# Nanobody design against a Cyclobacteriaceae HEPN domain-containing protein

The target is a HEPN domain-containing protein from a Cyclobacteriaceae bacterium.

Target sequence: MDNLALEKLINEANLLLIRAENELEKPQKEMVSFAACQTSKLSIFKFLKAYLAKNKVKITDSDSLMHLYDKCKKYNGSFIDIQIQKMGCVSDTHCDMEEYCMEPKYVAECVNRAKDIRRLLYQS

Starting nanobody, numbered sequentially along the chain: EVQLVESGGGLVQAGGSLGLSCSASGLIVQIYPMGWYRQAPGKQREFVARIDFDGDTDYADTVKGRFTISRDNAKNTVYLQMNSLKPEDTAVYYCSSNSVVFGSYWGQGTLVTVSS

The two are predicted to dock like this:
Amino acid sequence: MDNLALEKLINEANLLLIRAENELEKPQKEMVSFAACQTSKLSIFKFLKAYLAKNKVKITDSDSLMHLYDKCKKYNGSFIDIQIQKMGCVSDTHCDMEEYCMEPKYVAECVNRAKDIRRLLYQS
Amino acid sequence: EVQLVESGGGLVQAGGSLGLSCSASGLIVQIYPMGWYRQAPGKQREFVARIDFDGDTDYADTVKGRFTISRDNAKNTVYLQMNSLKPEDTAVYYCSSNSVVFGSYWGQGTLVTVSS
């Protein structure tokens, strides 16, 4: 991944995170928490991918979110403390994600985990 | 091409106030860390203020309580409001941003002169 493509990926991840945060700030009757949850998941995915690409760790098009996270933990132990595997928003099963993502407080946790990953990206 | 253009510098008496602006093009101020630095003649460039993605701010101890960084995402502009100015605040003020990929971006600077 060249530097321009990497910069674009980081910008996309940040814009998604802003979109998820804006959704969570809405009055509850206007909020689409499931959409914010999906947006947070995509932001997490893009930040993990950007971290690995910046640090020259090999990634493939078939890497899942959890596979990227495992690579990040292997490369930098600080990722262990983020514990995104505990968040239902990163689940591969629709049932788990649907149940988790209906609660705004749980979606806010996923937004916060995306911010934690971003912090590690900007430290590297 | 990223450009940061500062404006609003000038001559002001001690105790006065001045507002600086930084107009950005080629980057989105909402998703880049933004800050202000200053350099007095013969001295090293020093940190003044920064604003992060969440709007959280951080200031040098020498300016806390007197200076305020803010941004207007619709205008793609960052501001530095400087109150209770002192002669020690005389410097060229630089707007800055940072990309984890391309490194730091700097404006051309705007001169602030505080007379006693």
């Amino acid at each position: 991944m060249d530097n321009l493509a990497l910069e674009k990926l980081i910008n996309e991840a940040n814009l998604l995170l802003i979109r998820a945060e804006n959704e969570l700030e809405k009055p509850q009757k206007e909020m689409v928490s499931f959409a914010a949850c999906q947006t947070s998941k995509l932001s997490i995915f893009k930040f993990l991918k950007a971290y690995l690409a910046k640090n020259k760790v090999k990634i493939t098009d078939s890497d899942s979110l959890m596979h990227l996270y495992d690579k990040c933990k292997k490369y930098n132990g600080s990722f262990i403390d983020i514990q995104i595997q505990k968040m239902g928003c990163v689940s591969d099963t629709h049932c788990d994600m649907e149940e988790y993502c209906m609660e705004p407080k749980y979606v806010a946790e996923c937004v916060n985990r995306a911010k934690d990953i971003r912090r590690l990206l900007y430290q590297s | 091409e990223v450009q940061l253009v500062e404006s609003g510098g000038g001559l002001v008496q001690a105790g006065g106030s001045l507002g600086l602006s930084c107009s950005a093009s080629g980057l989105i101020v909402q998703i880049y860390p933004m800050g202000w630095y200053r350099q007095a003649p013969g001295k090293q460039r020093e940190f003044v203020a920064r604003i992060d993605f969440d709007g959280d701010t951080d200031y040098a101890d020498t300016v806390k309580g007197r200076f305020t960084i803010s941004r207007d995402n619709a205008k793609n502009t960052v501001y530095l409001q400087m109150n209770s100015l002192k002669p020690e605040d005389t410097a060229v003020y630089y707007c800055s941003s940072n990309s984890v990929v391309f490194g730091s971006y700097w404006g051309q600077g705007t001169l602030v002169t505080v007379s006693s």

All structures and binding effects described here are computed predictions, not measurements.

## CDR1 and the target's N-terminal helix

The first design carries Y32I in the binder's CDR1. Compared with the reference (the best design so far, here the starting nanobody), it shows a large loss of predicted affinity. Binder Y32 hydrogen-bonds to target E7 and N11 and also rests against N11. Isoleucine is shorter and has no polar group to make those bonds, which may be why the variant cannot be placed reliably on the target. The substitution is dropped.

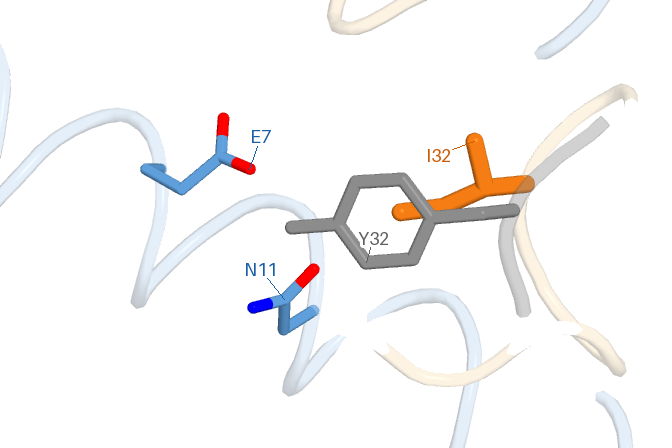
Y32I beside target E7 and N11, with the old side chain in gray, the new one in orange and target residues in blue. Each close-up shows one of several predicted models, with close polar atoms joined by dashes; a bond that most other predictions lack is treated as absent in the text.

In the presence of Y32F, predicted binding appears greatly diminished, and the reference stands. Phenylalanine keeps the ring and removes only the hydroxyl, yet no dependable binding mode emerges. This suggests that a ring alone is not enough, and that the hydrogen bonds to target E7 and N11 help to position the loop.

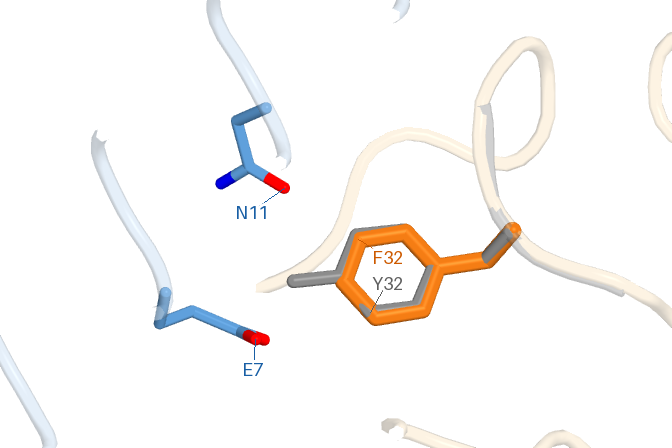
Y32F with target E7 and N11.

If I31K is tested, it is expected to come out far behind the reference. Binder I31 nestles among target N11, N14, L15 and I18, on successive turns of a helix. The lysine variant has no trustworthy pose to inspect, but a flexible, charged side chain is probably a poor match for the nonpolar surface of L15 and I18. The binder keeps I31.

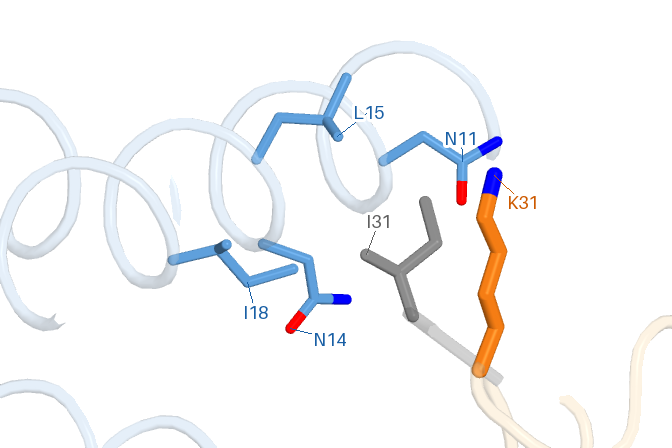
I31K with target N11, N14, L15 and I18.

## The contact surface shared by CDR3 and CDR1

In the variant combining S99E and F102W in CDR3, predicted recognition of the target is much poorer. In the reference, binder S99 hydrogen-bonds to target E7, while binder F102 lies against target N3 and E7. Glutamate could repel E7, and tryptophan could be too bulky for the space that phenylalanine occupies. The modelled complex is uncertain and the two effects cannot be separated. Neither substitution is kept.

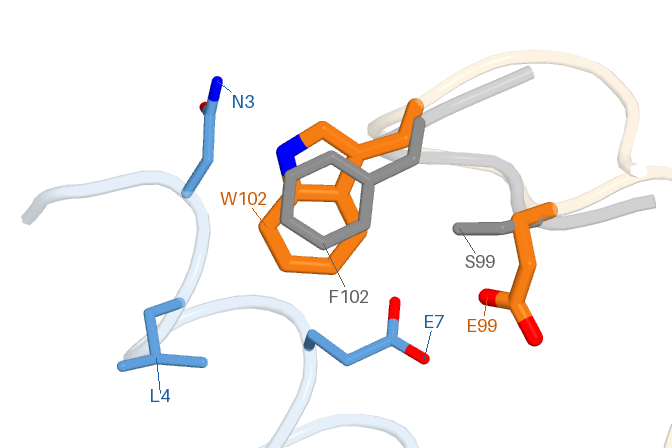
S99E and F102W with target N3, L4 and E7.

As a variant of the reference, S99K is predicted to be a far weaker binder and is discarded. A positive charge might seem a natural partner for target E7, but the variant finds no convincing position on the target. Lysine reaches much farther than serine, so it plausibly cannot fit where the small hydroxyl side chain makes its hydrogen bond.

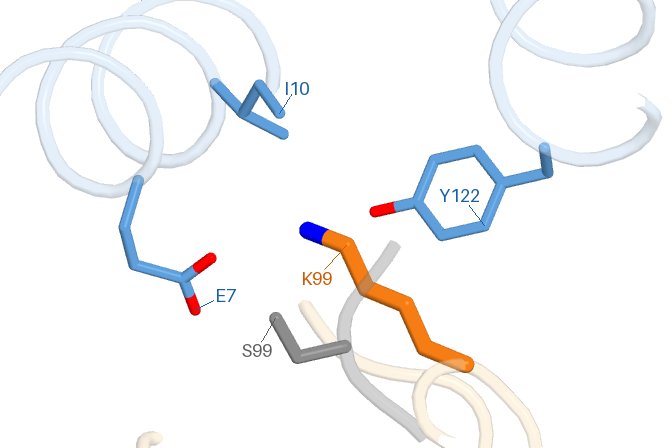
S99K laid onto the earlier design's pose, with target E7, I10 and Y122.

Compared with the reference, the binder carrying P33A in CDR1 shows a steep drop in computed affinity. Binder P33 sits against target Y122, and the alanine variant yields no reliable complex. Proline both offers a nonpolar ring to the tyrosine and restricts the backbone, so the loss could reflect poorer packing, a looser loop next to binder Y32, or both. Proline stays.

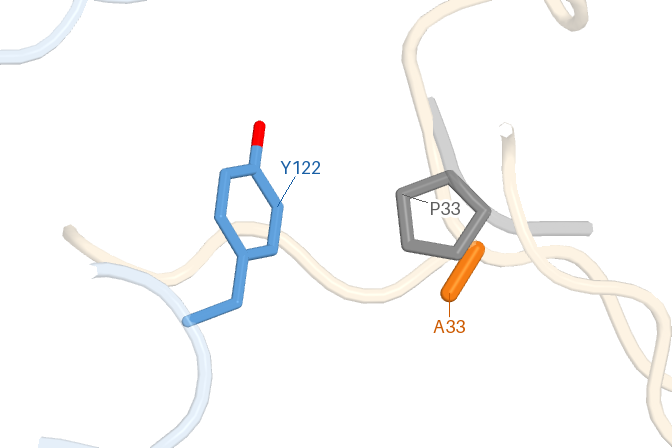
P33A with target Y122.

With Q30L and Y32H together, modelled binding appears sharply diminished, and both are set aside. In the reference, binder Q30 touches target I18, and binder Y32 bonds to target E7 and N11. The variant's placement is too uncertain to show what replaces these contacts. The earlier substitutions at position 32 make histidine a suspect, since it cannot reach as far as the tyrosine hydroxyl, but this design does not isolate it.

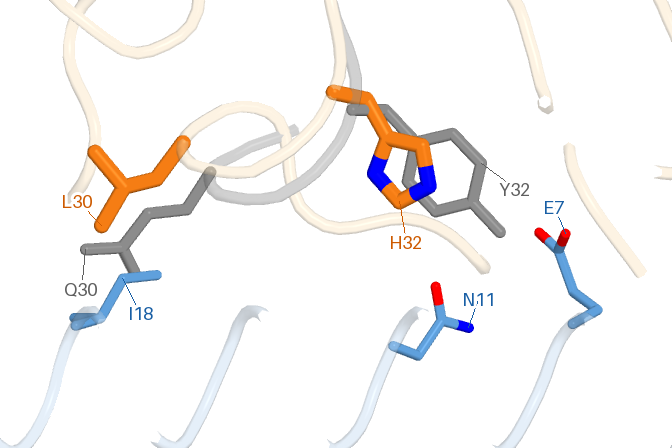
Q30L and Y32H with target E7, N11 and I18.

If S99A is tested, the prediction is that it falls well behind the reference. Alanine removes only the serine hydroxyl, so excess bulk cannot explain why this variant also lacks a well-defined pose. Taken with S99K, the result suggests that the position needs a side chain that is both small and able to hydrogen-bond to target E7. Serine is retained.

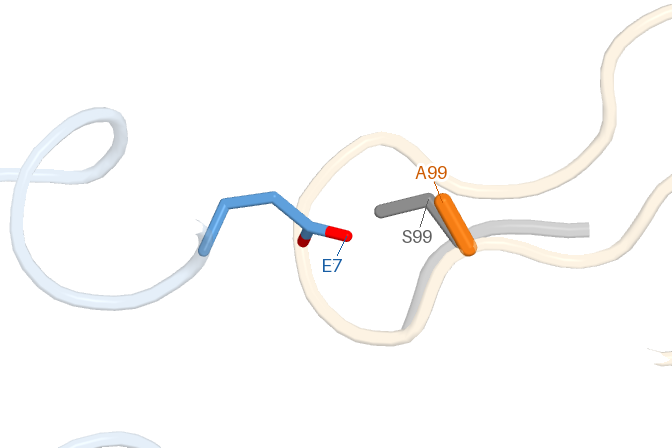
S99A with target E7.

In the Q30I variant, predicted recognition of the target is intact, at about the level of the reference. Isoleucine leans on target I18 as glutamine does, so this contact does not seem to need an amide. Elsewhere, binder P33 loses contact with target Y122 and binder V101 with target E7, at no evident net cost. With no clear gain, the reference keeps Q30.

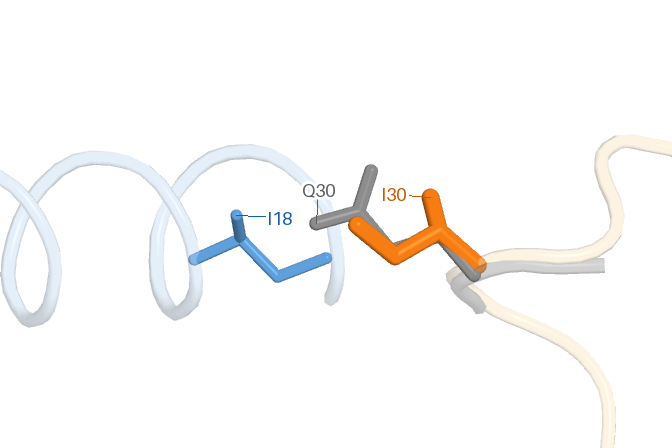
Q30I with target I18.

As a variant of the reference, V101L in CDR3 is a much weaker binder in the predictions and is not adopted. Binder V101 fits against target N3, L6 and E7, near the start of the helix. Leucine is also nonpolar, but it is longer and branches farther from the backbone, and the variant cannot be positioned with confidence. Shape therefore appears to matter here as well as hydrophobicity.

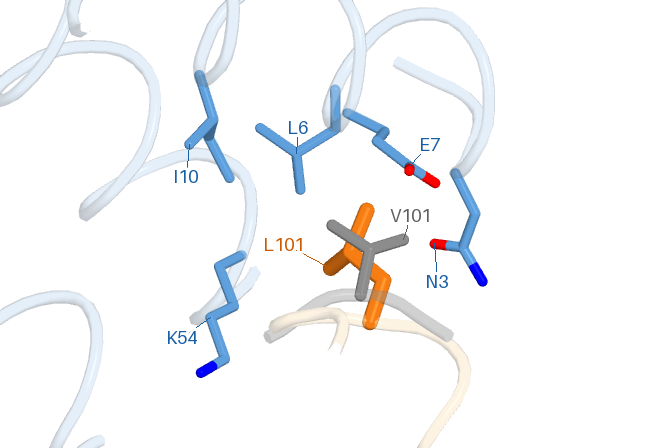
V101L with target N3, L6, E7, I10 and K54.

Relative to the reference, the binder carrying I31R shows a large loss of expected affinity. As with lysine, no credible arrangement replaces the packing of isoleucine on target N11, N14, L15 and I18. Both results suggest that this patch accommodates long, positive side chains poorly. The starting nanobody remains the reference.

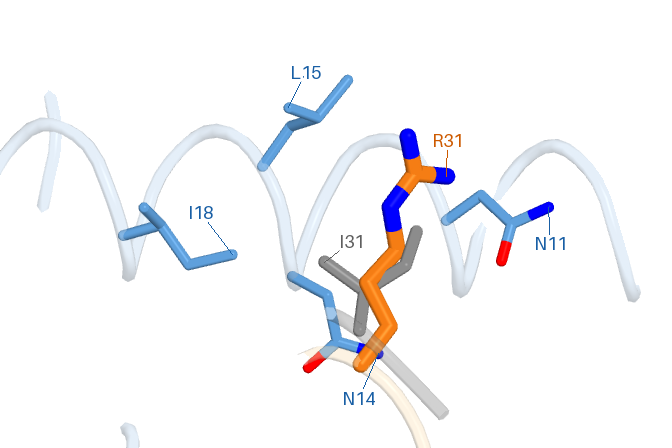
I31R with target N11, N14, L15 and I18.

## CDR2 and the margins of the interface

In the presence of D58E in CDR2 and S104T in CDR3, predicted binding appears enhanced. Neither position makes a persistent contact with the target before or after the change, so the contacts do not explain the gain. Both substitutions add a carbon while preserving the side chain's general chemistry, and an indirect effect on loop shape is possible. Neither can be credited alone. Both are carried forward in the new reference.

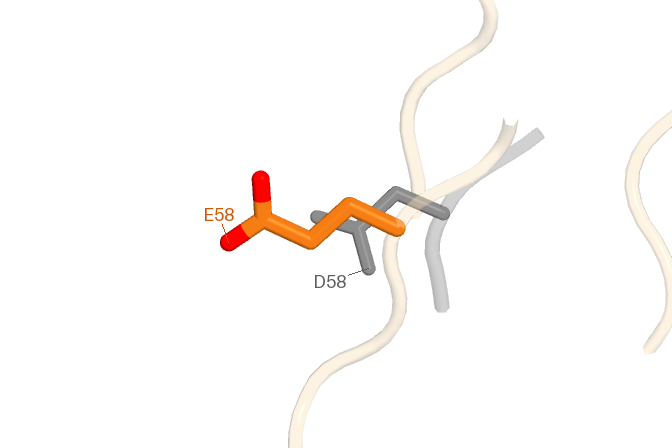
D58E, with no target residue close enough to be drawn.

If Y32F and D54E are tested together on this reference, the design is expected to come out far behind it. Binder F32 still lies against target E7 and N11 but no longer hydrogen-bonds to them. In the reference, binder D54 forms a salt bridge with target K115 and sits near the like charge of target E21. The longer E54 avoids that close approach, rests on K115 and pairs with both K115 and target R118. Binder I28 also picks up a contact with target L15.

These new contacts look favorable, yet they do not rescue the design. The missing tyrosine hydroxyl is the likelier cause, given the earlier result for Y32F alone, although the effect of D54E by itself is unknown. Neither substitution is kept.

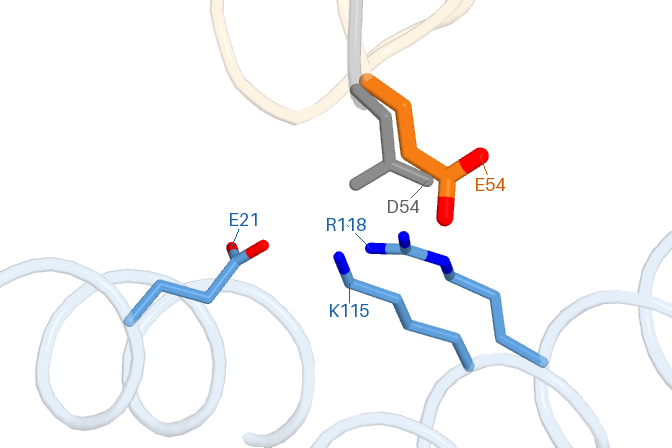
D54E with target E21, K115 and R118.

In the D52E variant, computed recognition of the target is poorer. Neither acid at binder position 52 has a lasting contact with the target. However, nearby binder D54 loses its salt bridge to target K115, along with its proximity to target E21. The longer side chain may shift CDR2 enough to pull D54 away from both. The reference keeps D52.

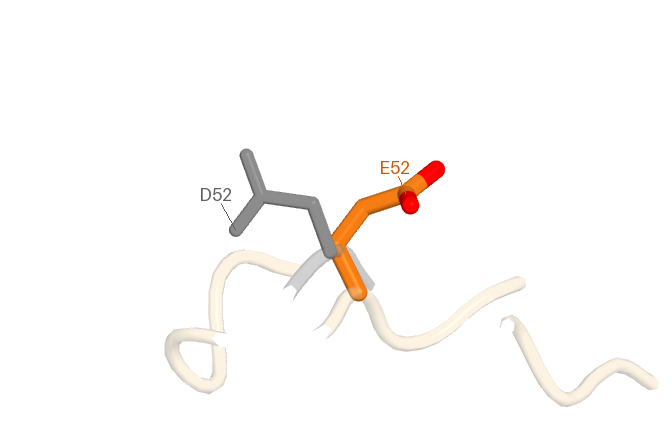
D52E, with no target residue near enough to be shown.

As a variant of the reference, D54R is predicted to bind far more weakly and is rejected. Reversing the charge could in principle relieve repulsion from target E21, but it gives up the salt bridge to target K115 and puts a positive group near both K115 and target R118. No reliable complex is obtained. Complementing these basic residues seems more important than complementing E21.

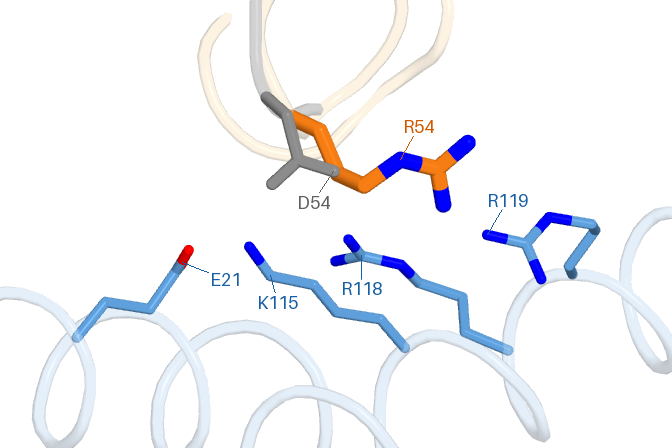
D54R laid onto the earlier design's pose, with target E21, K115, R118 and R119.

## CDR2 and CDR3 around target Y122

Compared with the reference, the binder carrying F53P and S99G shows a severe loss of predicted affinity. In the reference, binder F53 lies against target R118 and Y122, and binder S99 bonds to target E7. Proline removes the aromatic surface and constrains CDR2, while glycine removes the hydroxyl and loosens CDR3. Either could account for the poorly defined complex, and neither is carried forward.

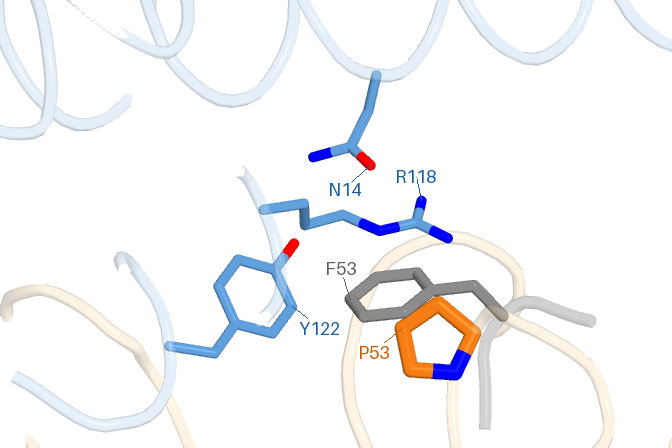
F53P with target N14, R118 and Y122.

In the presence of N98Y in CDR3, modelled binding appears enhanced. Binder N98 only grazes target Y122, whereas the tyrosine packs against it. The larger aromatic side chain probably fills space that asparagine leaves open, extending the cluster of binder residues around Y122. This design becomes the reference.

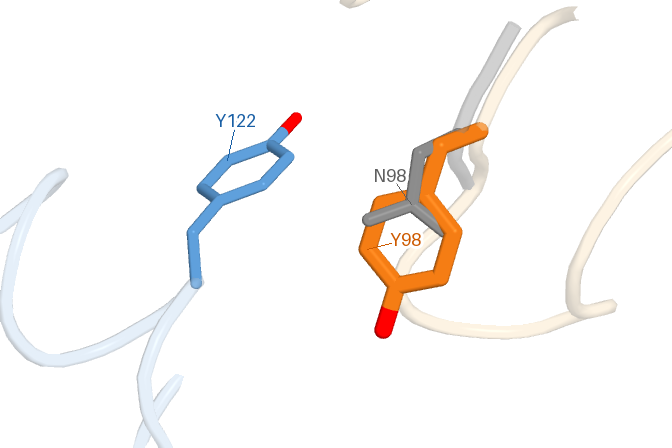
N98Y with target Y122.

## The whole interface

The best design overall carries D58E, N98Y and S104T. It is predicted to bind far better than the starting nanobody, and its interface is modelled with confidence.

Final sequence: EVQLVESGGGLVQAGGSLGLSCSASGLIVQIYPMGWYRQAPGKQREFVARIDFDGDTEYADTVKGRFTISRDNAKNTVYLQMNSLKPEDTAVYYCSSYSVVFGTYWGQGTLVTVSS

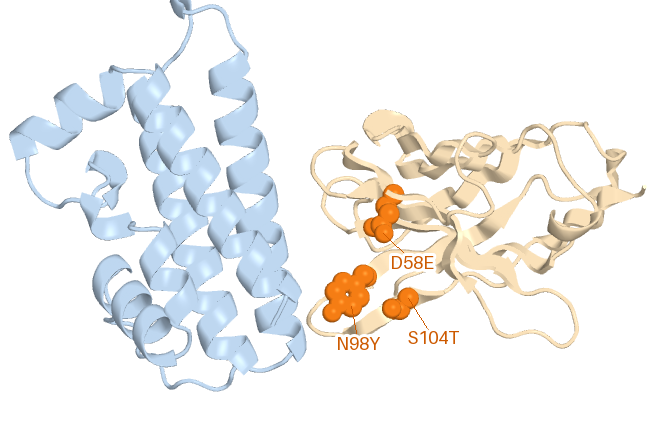
The whole final complex, with the target in pale blue, the binder in pale orange and the side chains that differ from the start as orange spheres.

Along the target's N-terminal helix, the predictions favor precisely placed hydroxyls flanked by nonpolar packing. Binder Y32 bonds to target E7 and N11, and binder S99 bonds to E7. Around them, the favored binder side chains are the compact, branched I31 and V101. Binder F102 also covers target N3 and E7, though it is never varied alone. Binder position 30 is more tolerant, accepting glutamine or isoleucine against target I18.

Toward the target's C-terminus, the predictions favor rings and nonpolar surface around target Y122. Binder P33 and Y98 have support from single substitutions, while the roles of binder F53 and V100 rest mainly on their modelled contacts. An acidic residue at binder position 54 suits target K115 and R118, despite target E21 nearby. Away from direct contact, the predictions prefer binder D52 and the combination of E58 with T104.

The changes to avoid in the binder, according to the predictions, are removing the hydroxyl at 32 or 99, placing long charged side chains at 31 or 99, replacing P33 with alanine and reversing the charge at 54. Even a single added carbon is disfavored in V101L and D52E.